User: The target is the toxin CcdB from Pseudomonadota.

Target sequence: MARLDVYANPDGAGLLVDVQADLLSHLNTRLVVPLLPQSIAPMPAKTLNPCFNVAGETVVMITQFMAAVPTAILRDPVTSLRPHRDEITAALDFLIQGF

Starting nanobody, numbered sequentially: QVQLVESGGGVVQPGRSLRLSCAASGFTGLTITMGWYRQAPGKQRELVASINNLYDSLNYADSVKGRFTISRDNSKNTMYLQMNSLKPEDTAVYYCAKVVKEGAIKFRVYWGQGTQVTVSS

Co-folded model of the target and the binder:
């Protein structure tokens, strides 16, 4: 379990990306953002909803649907979005700070 | 129980119009998107038109822009697809769908049964 690891969503469609700092890995919760397949996602807003290719599918990061989940449900990451760290950080900053 | 029921499909000549309806019932979550998809034989299902409920905006496939119009009547919980200037390449099974947020991370896609549209002389 590390920041920007991606997991299958156990409760429904899409994936989850872990956006919580590694320094905070002792907590019982992780902050995650849903990644929905482009075919079913709302049209992405620039900056706020970046798109990535995961396992050959384009997914949309729905940053405004950020949620805390129990750490225990985050098992067996399917990939990492660490190569996209700066774009993800910009989306989170835009959501919280407006810039 | 959650239900999507399509109606309005049929066989028509090229250049004619059809109006599809999708009646929704039993939904309690937040609708994120709703729309129409189609699948022709031997092809992948493709988006035709959708309503983005987060921005209240519309999206259309390039192949149907200017000919098809998606709309909704919230008082009847019904979504429509007005299909004008129909072409043989519009022949497909048409499905309505809703993407619904039912929990913090719970997203479900609901599909109707499909309705056949056939455009032929």
């Amino acid at each position: 379990m590390a920041r920007l690891d991606v997991y299958a969503n156990p409760d429904g469609a899409g994936l989850l990306v872990d956006v919580q700092a590694d320094l905070l890995s002792h907590l019982n919760t992780r902050l995650v953002v849903p990644l929905l397949p482009q075919s079913i996602a709302p049209m992405p807003a620039k900056t706020l909803n970046p798109c990535f290719n995961v396992a050959g599918e384009t997914v949309v990061m729905i940053t405004q649907f950020m949620a805390a989940v129990p750490t225990a449900i985050l098992r067996d990451p399917v990939t990492s979005l660490r190569p996209h760290r700066d774009e993800i950080t910009a989306a989170l900053d835009f959501l919280i700070q407006g810039f | 129980q959650v239900q999507l029921v399509e109606s309005g499909g049929g066989v028509v000549q090229p250049g004619r119009s059809l109006r599809l309806s999708c009646a929704a019932s039993g939904f309690t979550g937040l609708t994120i998107t709703m729309g129409w998809y189609r699948q022709a034989p031997g092809k992948q299902r493709e988006l035709v038109a959708s309503i983005n409920n987060l921005y209240d905006s519309l999206n259309y496939a390039d192949s149907v822009k200017g000919r098809f119009t998606i709309s909704r009547d919230n008082s009847k919980n019904t979504m429509y697809l007005q299909m004008n200037s129909l072409k043989p390449e519009d022949t497909a099974v048409y499905y309505c769908a809703k993407v619904v947020k039912e929990g913090a991370i719970k997203f479900r896609v609901y599909w109707g049964q499909g309705t056949q549209v056939t455009v032929s002389s």

Expert: All structures here, and all verdicts on whether binding improves, weakens or holds, are computed rather than measured.

User: The first trial is K101W/I105Y in the binder. K101 rests on target F65, while I105 touches target L16 and V69 and hydrogen-bonds through its backbone to N9. What happens?

Expert: The pair is predicted to be harmful, so the starting design remains the incumbent, the best so far. Those contacts survive, and Y105 also reaches target I73, leaving the loss unexplained.

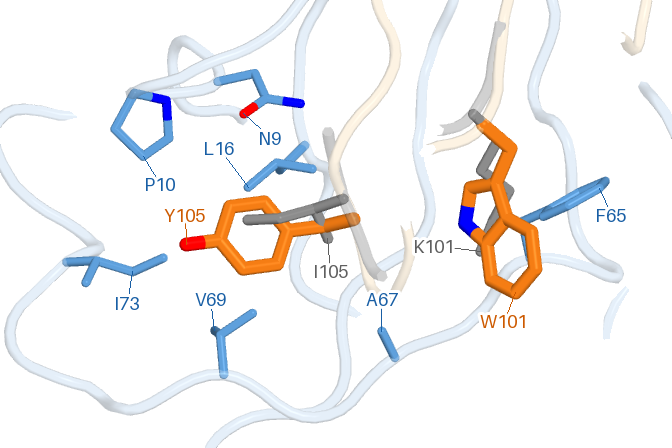
K101W/I105Y near target L16, F65 and V69, with old side chains gray, new ones orange and target residues blue. Here and below, any dashes link polar atoms that lie close in one sampled model; only those that persist from model to model count as bonds in the text.

User: What about N52R/L54I/I105L/F107I? Binder N52 and L54 touch target P42, L54 and F107 meet target F65, F107 also covers target P34 and L36, and I105 lies against target L16 and V69.

Expert: These swaps are predicted to be harmless but no improvement, so the incumbent stays. R52 adds target M43, and L105 trades target V69 for V32, P34 and A67. However, I54 and I107 miss target F65, and binder T33, Y55 and N59 lose contacts. Gains and losses may cancel.

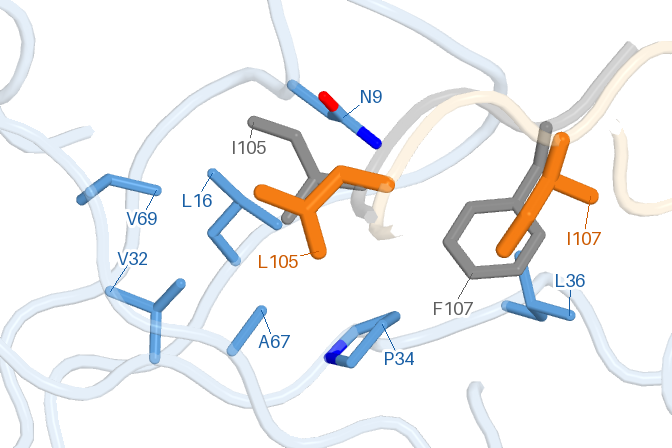
I105L/F107I among target L16, V32, P34 and L36.

User: And S57T, at a CDR2 position with no stable target contact?

Expert: The prediction is neutral, and the swap is not kept. Threonine finds no lasting partner either, which probably explains why.

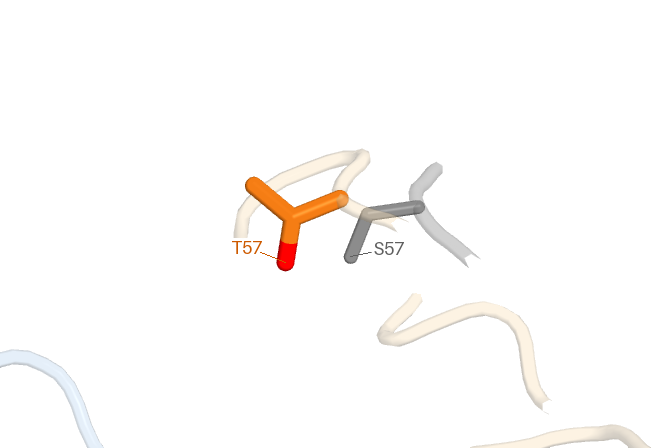
S57T, with no target residue close enough to draw.

User: How does I32M/K106Y fare? I32, in CDR1, sits against target P42 and F65, and K106, in CDR3, against target D11.

Expert: It is predicted to be very harmful. The binder cannot be placed reliably, so there are no new contacts to interpret, and neither swap can be singled out.

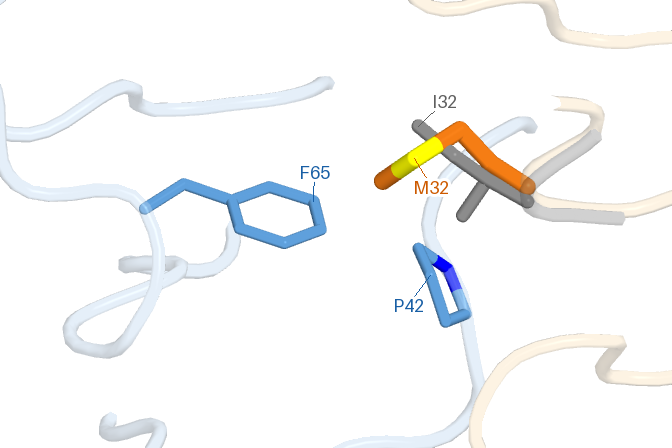
I32M beside target P42 and F65.

User: What if I32T alone changes that contact with target P42 and F65?

Expert: This is predicted to be harmful, again without a trustworthy pose. Threonine is smaller and more polar than isoleucine, so it may cover those nonpolar rings poorly.

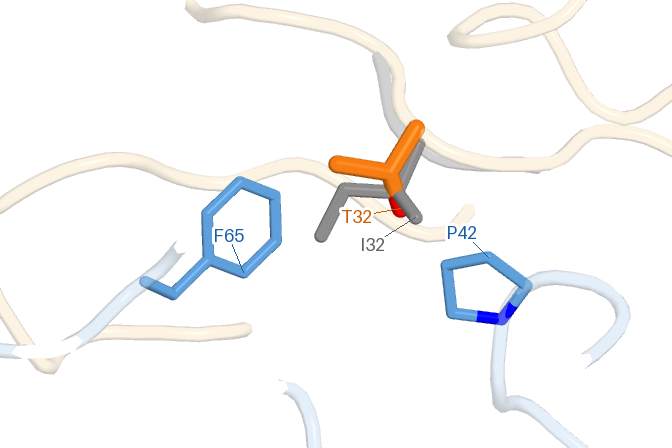
I32T beside target P42 and F65.

User: Next is L54Y/N59S/V99T/V109L. L54 touches target P42 and F65, N59 touches target M43, and both valines lean on target I40.

Expert: The set is predicted to be harmless, without displacing the incumbent. Y54 moves to target Q64 and S59 loses its contact. T99 and L109 stay on target I40, with T99 hydrogen-bonding to its backbone, which may offset the losses.

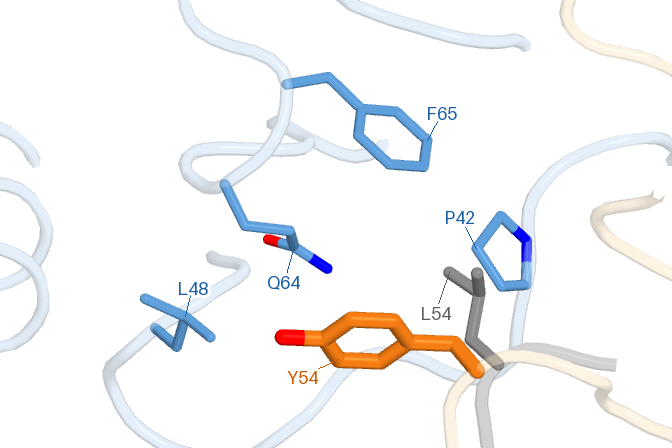
L54Y near target P42, Q64 and F65.

User: What of Y55F/V99L/I105V/K106H? Y55 hydrogen-bonds to target N49, V99 meets target I40, I105 meets target L16 and V69, and K106 meets target D11.

Expert: Together they are predicted to be harmful. L99 and V105 preserve their contacts, but F55 only grazes target M43, A45 and Q64, and H106 only brushes target N9. Losing the tyrosine's hydrogen bond or the contact with target D11 could be responsible.

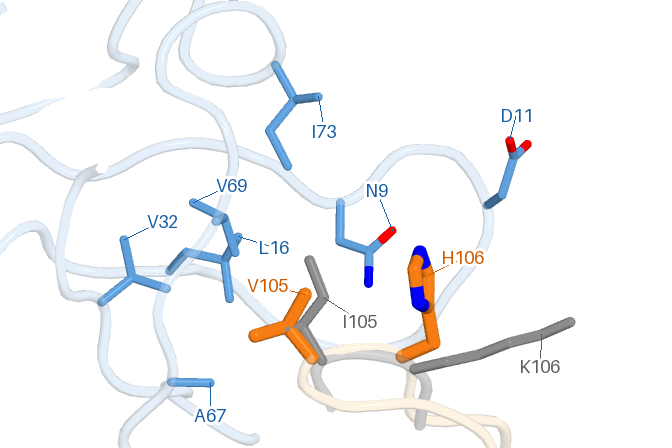
I105V/K106H near target N9, D11, L16 and V69.

User: In CDR1, T33 hydrogen-bonds to the backbone of target I40 and touches P42. What does T33N do?

Expert: It is predicted to be helpful and gives a new incumbent. N33 hydrogen-bonds to the backbones of target I40 and A41 while lying against A41 and P42. Its amide reaches farther than threonine's hydroxyl and offers separate donor and acceptor groups, which probably suits this exposed backbone.

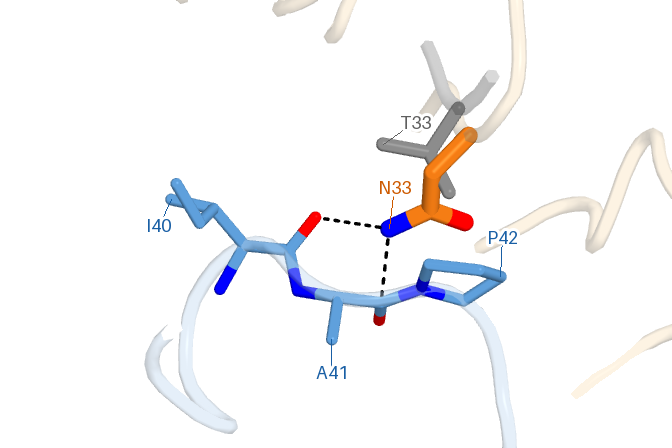
T33N alongside target I40, A41 and P42.

User: On that incumbent, what about Y55E/K106R? Y55 now rests on target A45, and K106 on target D11.

Expert: The pair is predicted to be helpful, and both swaps carry forward. E55 hardly reaches target A45, but R106 forms a salt bridge with target D11, whose backbone also gains a hydrogen bond from binder R108. Arginine's pairing with the carboxylate is the likelier benefit, though it is not tested alone.

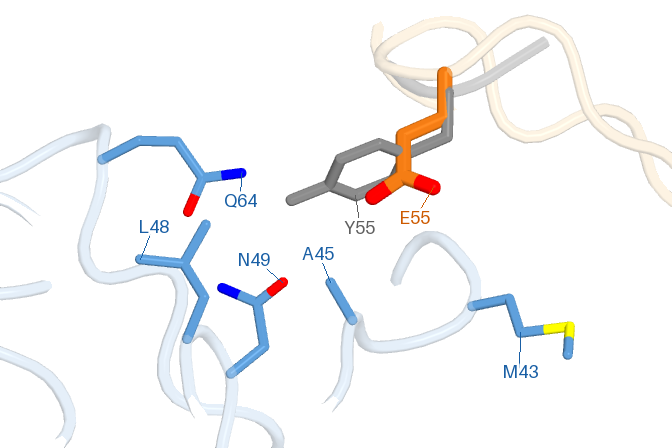
Y55E near target M43, A45 and N49.

User: And F107Y? F107 covers target P34, L36 and F65, and its backbone hydrogen-bonds to that of target A13.

Expert: The swap is predicted to be harmless, and the incumbent stands. Tyrosine makes the same contacts, suggesting that its hydroxyl fits but adds little.

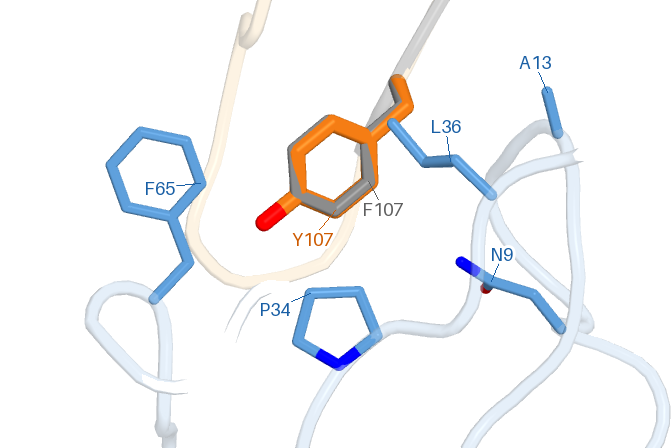
F107Y among target A13, P34, L36 and F65.

User: Next comes E55Y/S57T/N59I/F107Y. E55 skims target A45, S57 has no steady partner, N59 touches target M43, and F107 covers target P34, L36 and F65.

Expert: This combination is predicted to be helpful and becomes the incumbent. Y55 lies against target M43, P44, K46 and N49, hydrogen-bonding to N49. I59 covers target P42 and M43, T57 grazes target P44, and Y107 keeps the existing contacts.

Elsewhere, binder L30 reaches target F65, binder L47 replaces N52 in packing against target P42, and binder N33 shifts its hydrogen bonding to that proline's backbone. Since S57T and F107Y are each neutral alone in earlier designs, better packing by Y55 and I59 is a plausible reason, but the credit belongs to the set.

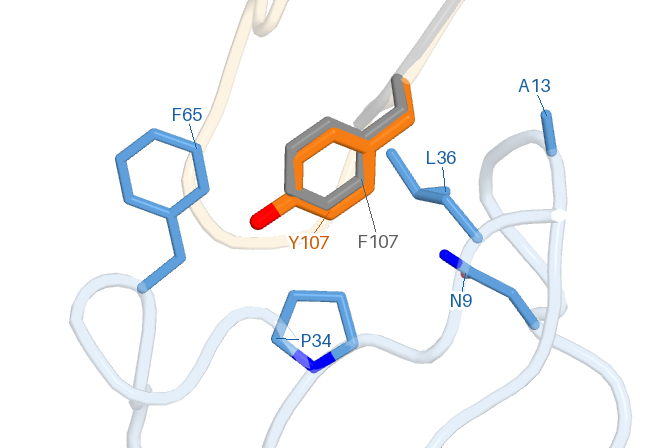
F107Y with target N9, A13, P34, L36 and F65.

User: What about N33T/I59N/K101R/Y107F? N33 touches target A41 and bonds to the P42 backbone, I59 covers target P42 and M43, and binder K101 and Y107 both meet target F65.

Expert: The predicted effect is very harmful. R101 and F107 retain their contacts, but T33 touches target P42 without a hydrogen bond, and N59 holds only target M43. Binder L47 also leaves target P42. A poorer fit around that proline may be the cause, despite new contacts there from binder I32 and N52.

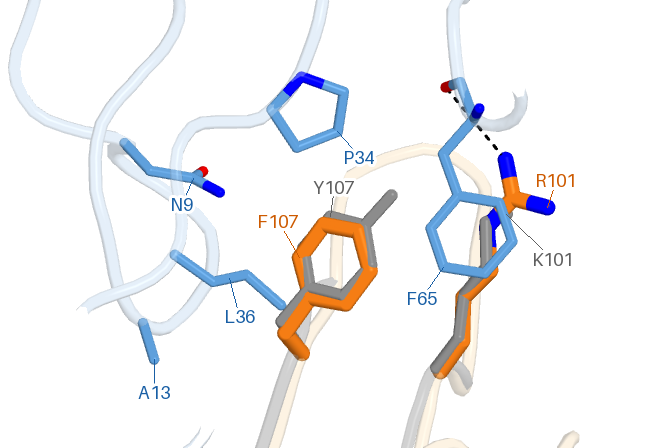
K101R/Y107F near target P34, L36 and F65.

User: How about Y55N/V99L/R106H/Y107F? Y55 spans target M43, P44, K46 and N49, V99 touches target I40, R106 pairs with target D11, and Y107 covers target P34, L36 and F65.

Expert: These are predicted to be strongly harmful. L99 and F107 keep their partners, but N55 has no stable contact, and H106 exchanges the salt bridge for a hydrogen bond to the target D11 backbone. Binder L30, N33 and L47 also lose contacts. The missing ring at 55 and the lost charge pair are plausible causes.

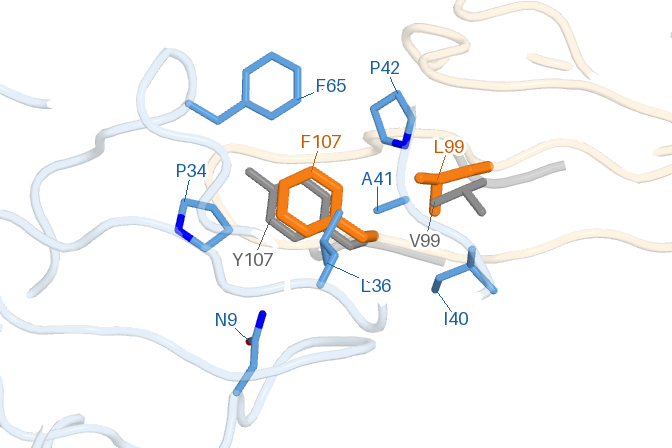
V99L/Y107F near target P34, L36, I40 and F65.

User: And L54I/Y55L/I59L/Y107F? Binder L54 and Y107 touch target F65, Y55 lies along the target loop from M43 to N49, and I59 covers target P42 and M43.

Expert: The set is predicted to be very harmful. F107 holds its contacts, but I54 only skims target F65, and L55 and L59 scarcely reach target M43. All the new side chains are hydrophobic, so CDR2 seems to need particular shapes as well.

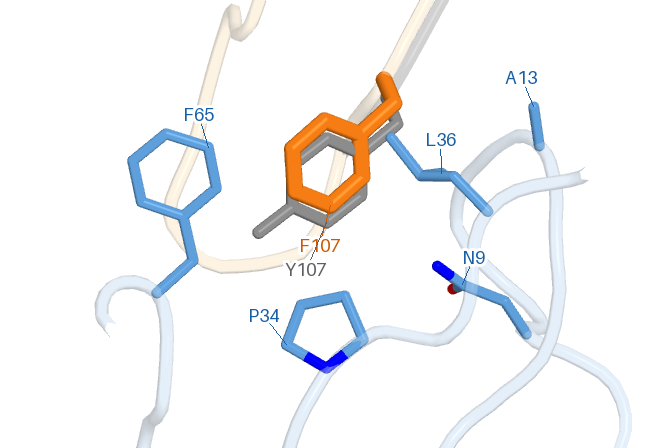
Y107F against target P34, L36 and F65.

User: What does L54R/I59Y do, with L54 on target F65 and I59 on target P42 and M43?

Expert: It is predicted to be harmful. Neither new residue keeps a steady contact, binder L30 and L47 lose theirs, and binder N33 returns to the backbones of target I40 and A41. A charge at 54 or a bulky ring at 59 may fit this nonpolar surface poorly.

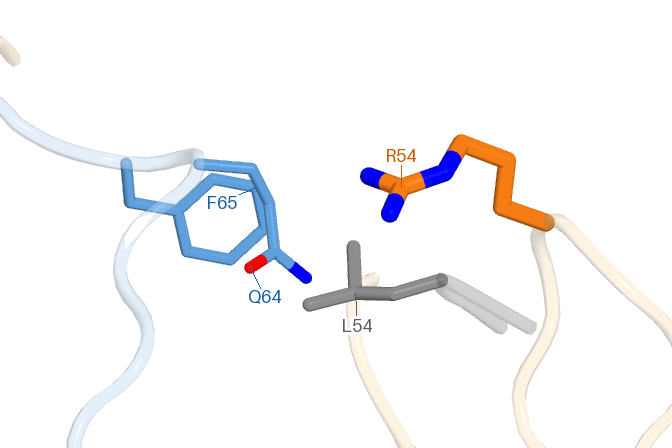
L54R near target Q64 and F65, with the old binder laid onto the new pose.

User: Next is L30Q/Y55W/K101A/V109I. L30 and K101 touch target F65, Y55 follows the target loop from M43 to N49, and V109 meets target I40.

Expert: This is predicted to be severely harmful, and no dependable pose emerges. Uncovering target F65 or crowding the loop with tryptophan might contribute, but there are no contacts to check either idea against.

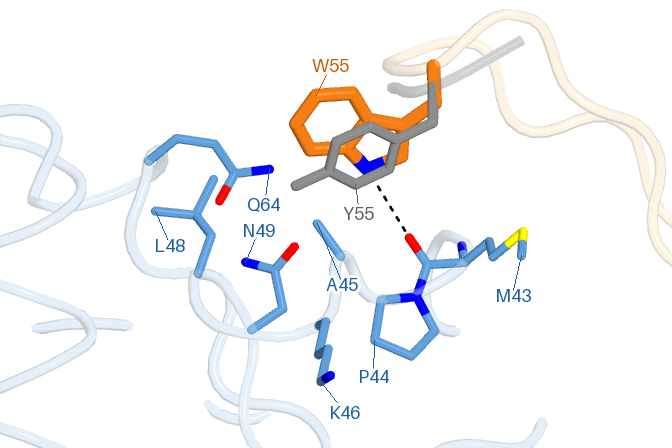
Y55W near target M43, P44, K46 and N49.

User: What about N33P alone? N33 rests on target A41 and hydrogen-bonds to the P42 backbone.

Expert: Proline is predicted to be very harmful here, leaving the binder's placement uncertain. It cannot donate a hydrogen bond and restricts the binder's own backbone, and either property could explain the result.

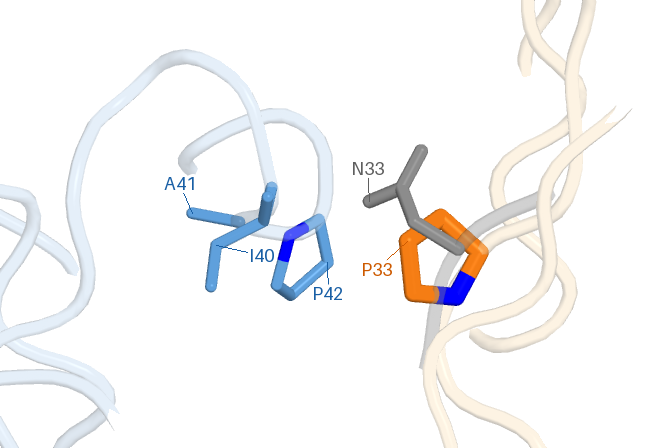
N33P alongside target I40, A41 and P42.

User: And I32M/N52V? I32 touches target F65, while N52 hydrogen-bonds to the backbone of target P42 and touches P44.

Expert: The pair is predicted to be very harmful. M32 keeps target F65 and adds L36, while V52 meets only target M43. Binder N33 loses target A41 and P42, and binder Y55 loses target P44. Valine's inability to form side-chain hydrogen bonds may unsettle this network, though I32M appears in another harmful pair and could share the blame.

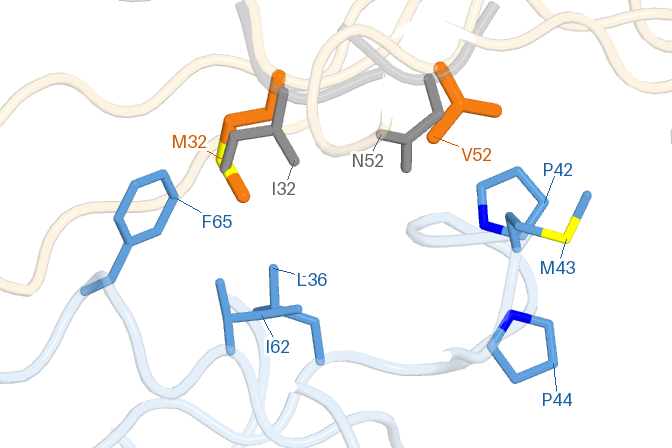
I32M/N52V near target L36, P42, M43, P44 and F65.

User: Which design is best overall?

Expert: The incumbent from the E55Y/S57T/N59I/F107Y trial is predicted to bind far better than the start. With Y55 restored, its net swaps are T33N/S57T/N59I/K106R/F107Y.

Final sequence: QVQLVESGGGVVQPGRSLRLSCAASGFTGLTINMGWYRQAPGKQRELVASINNLYDTLIYADSVKGRFTISRDNSKNTMYLQMNSLKPEDTAVYYCAKVVKEGAIRYRVYWGQGTQVTVSS

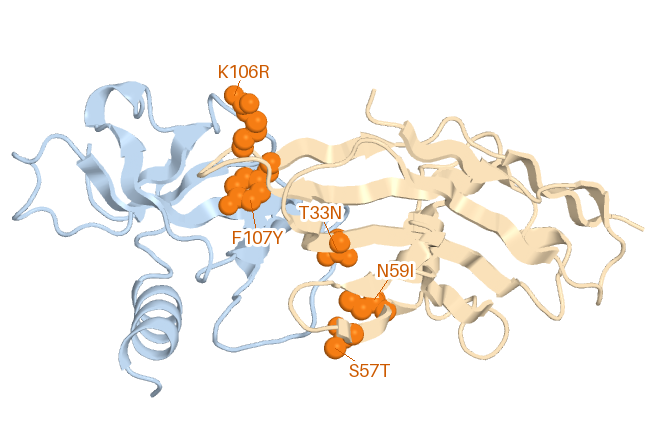
The final complex, with the target pale blue, the binder pale orange and side chains that differ from the start as orange spheres.

User: What does this target want from a binder?

Expert: The predictions favor hydrogen bonds to the target backbone from S39 to P42, surrounded by close nonpolar packing. Binder N33, Y37 and N52 supply those bonds, with N33 the only gain isolated by a single swap. Binder L47 and I59 cover target P42, Y55 follows the target loop to N49, and valines at binder 99 and 109 meet target I40.

Around target F65, they favor aliphatic side chains at binder 30, 32 and 54, alongside K101. Elsewhere in CDR3, they favor an aliphatic residue at 105 against target L16, arginine at 106 opposite target D11, and a hydrophobic side chain at 107 over target P34 and L36, where tyrosine and phenylalanine fare alike when compared directly.

They disfavor threonine at binder 32 and proline at 33. With less certainty, because the swaps come in groups, they also disfavor methionine at 32, valine at 52, histidine at 106, replacing K101, and disturbing the fit of L54, Y55 and I59 once it is established.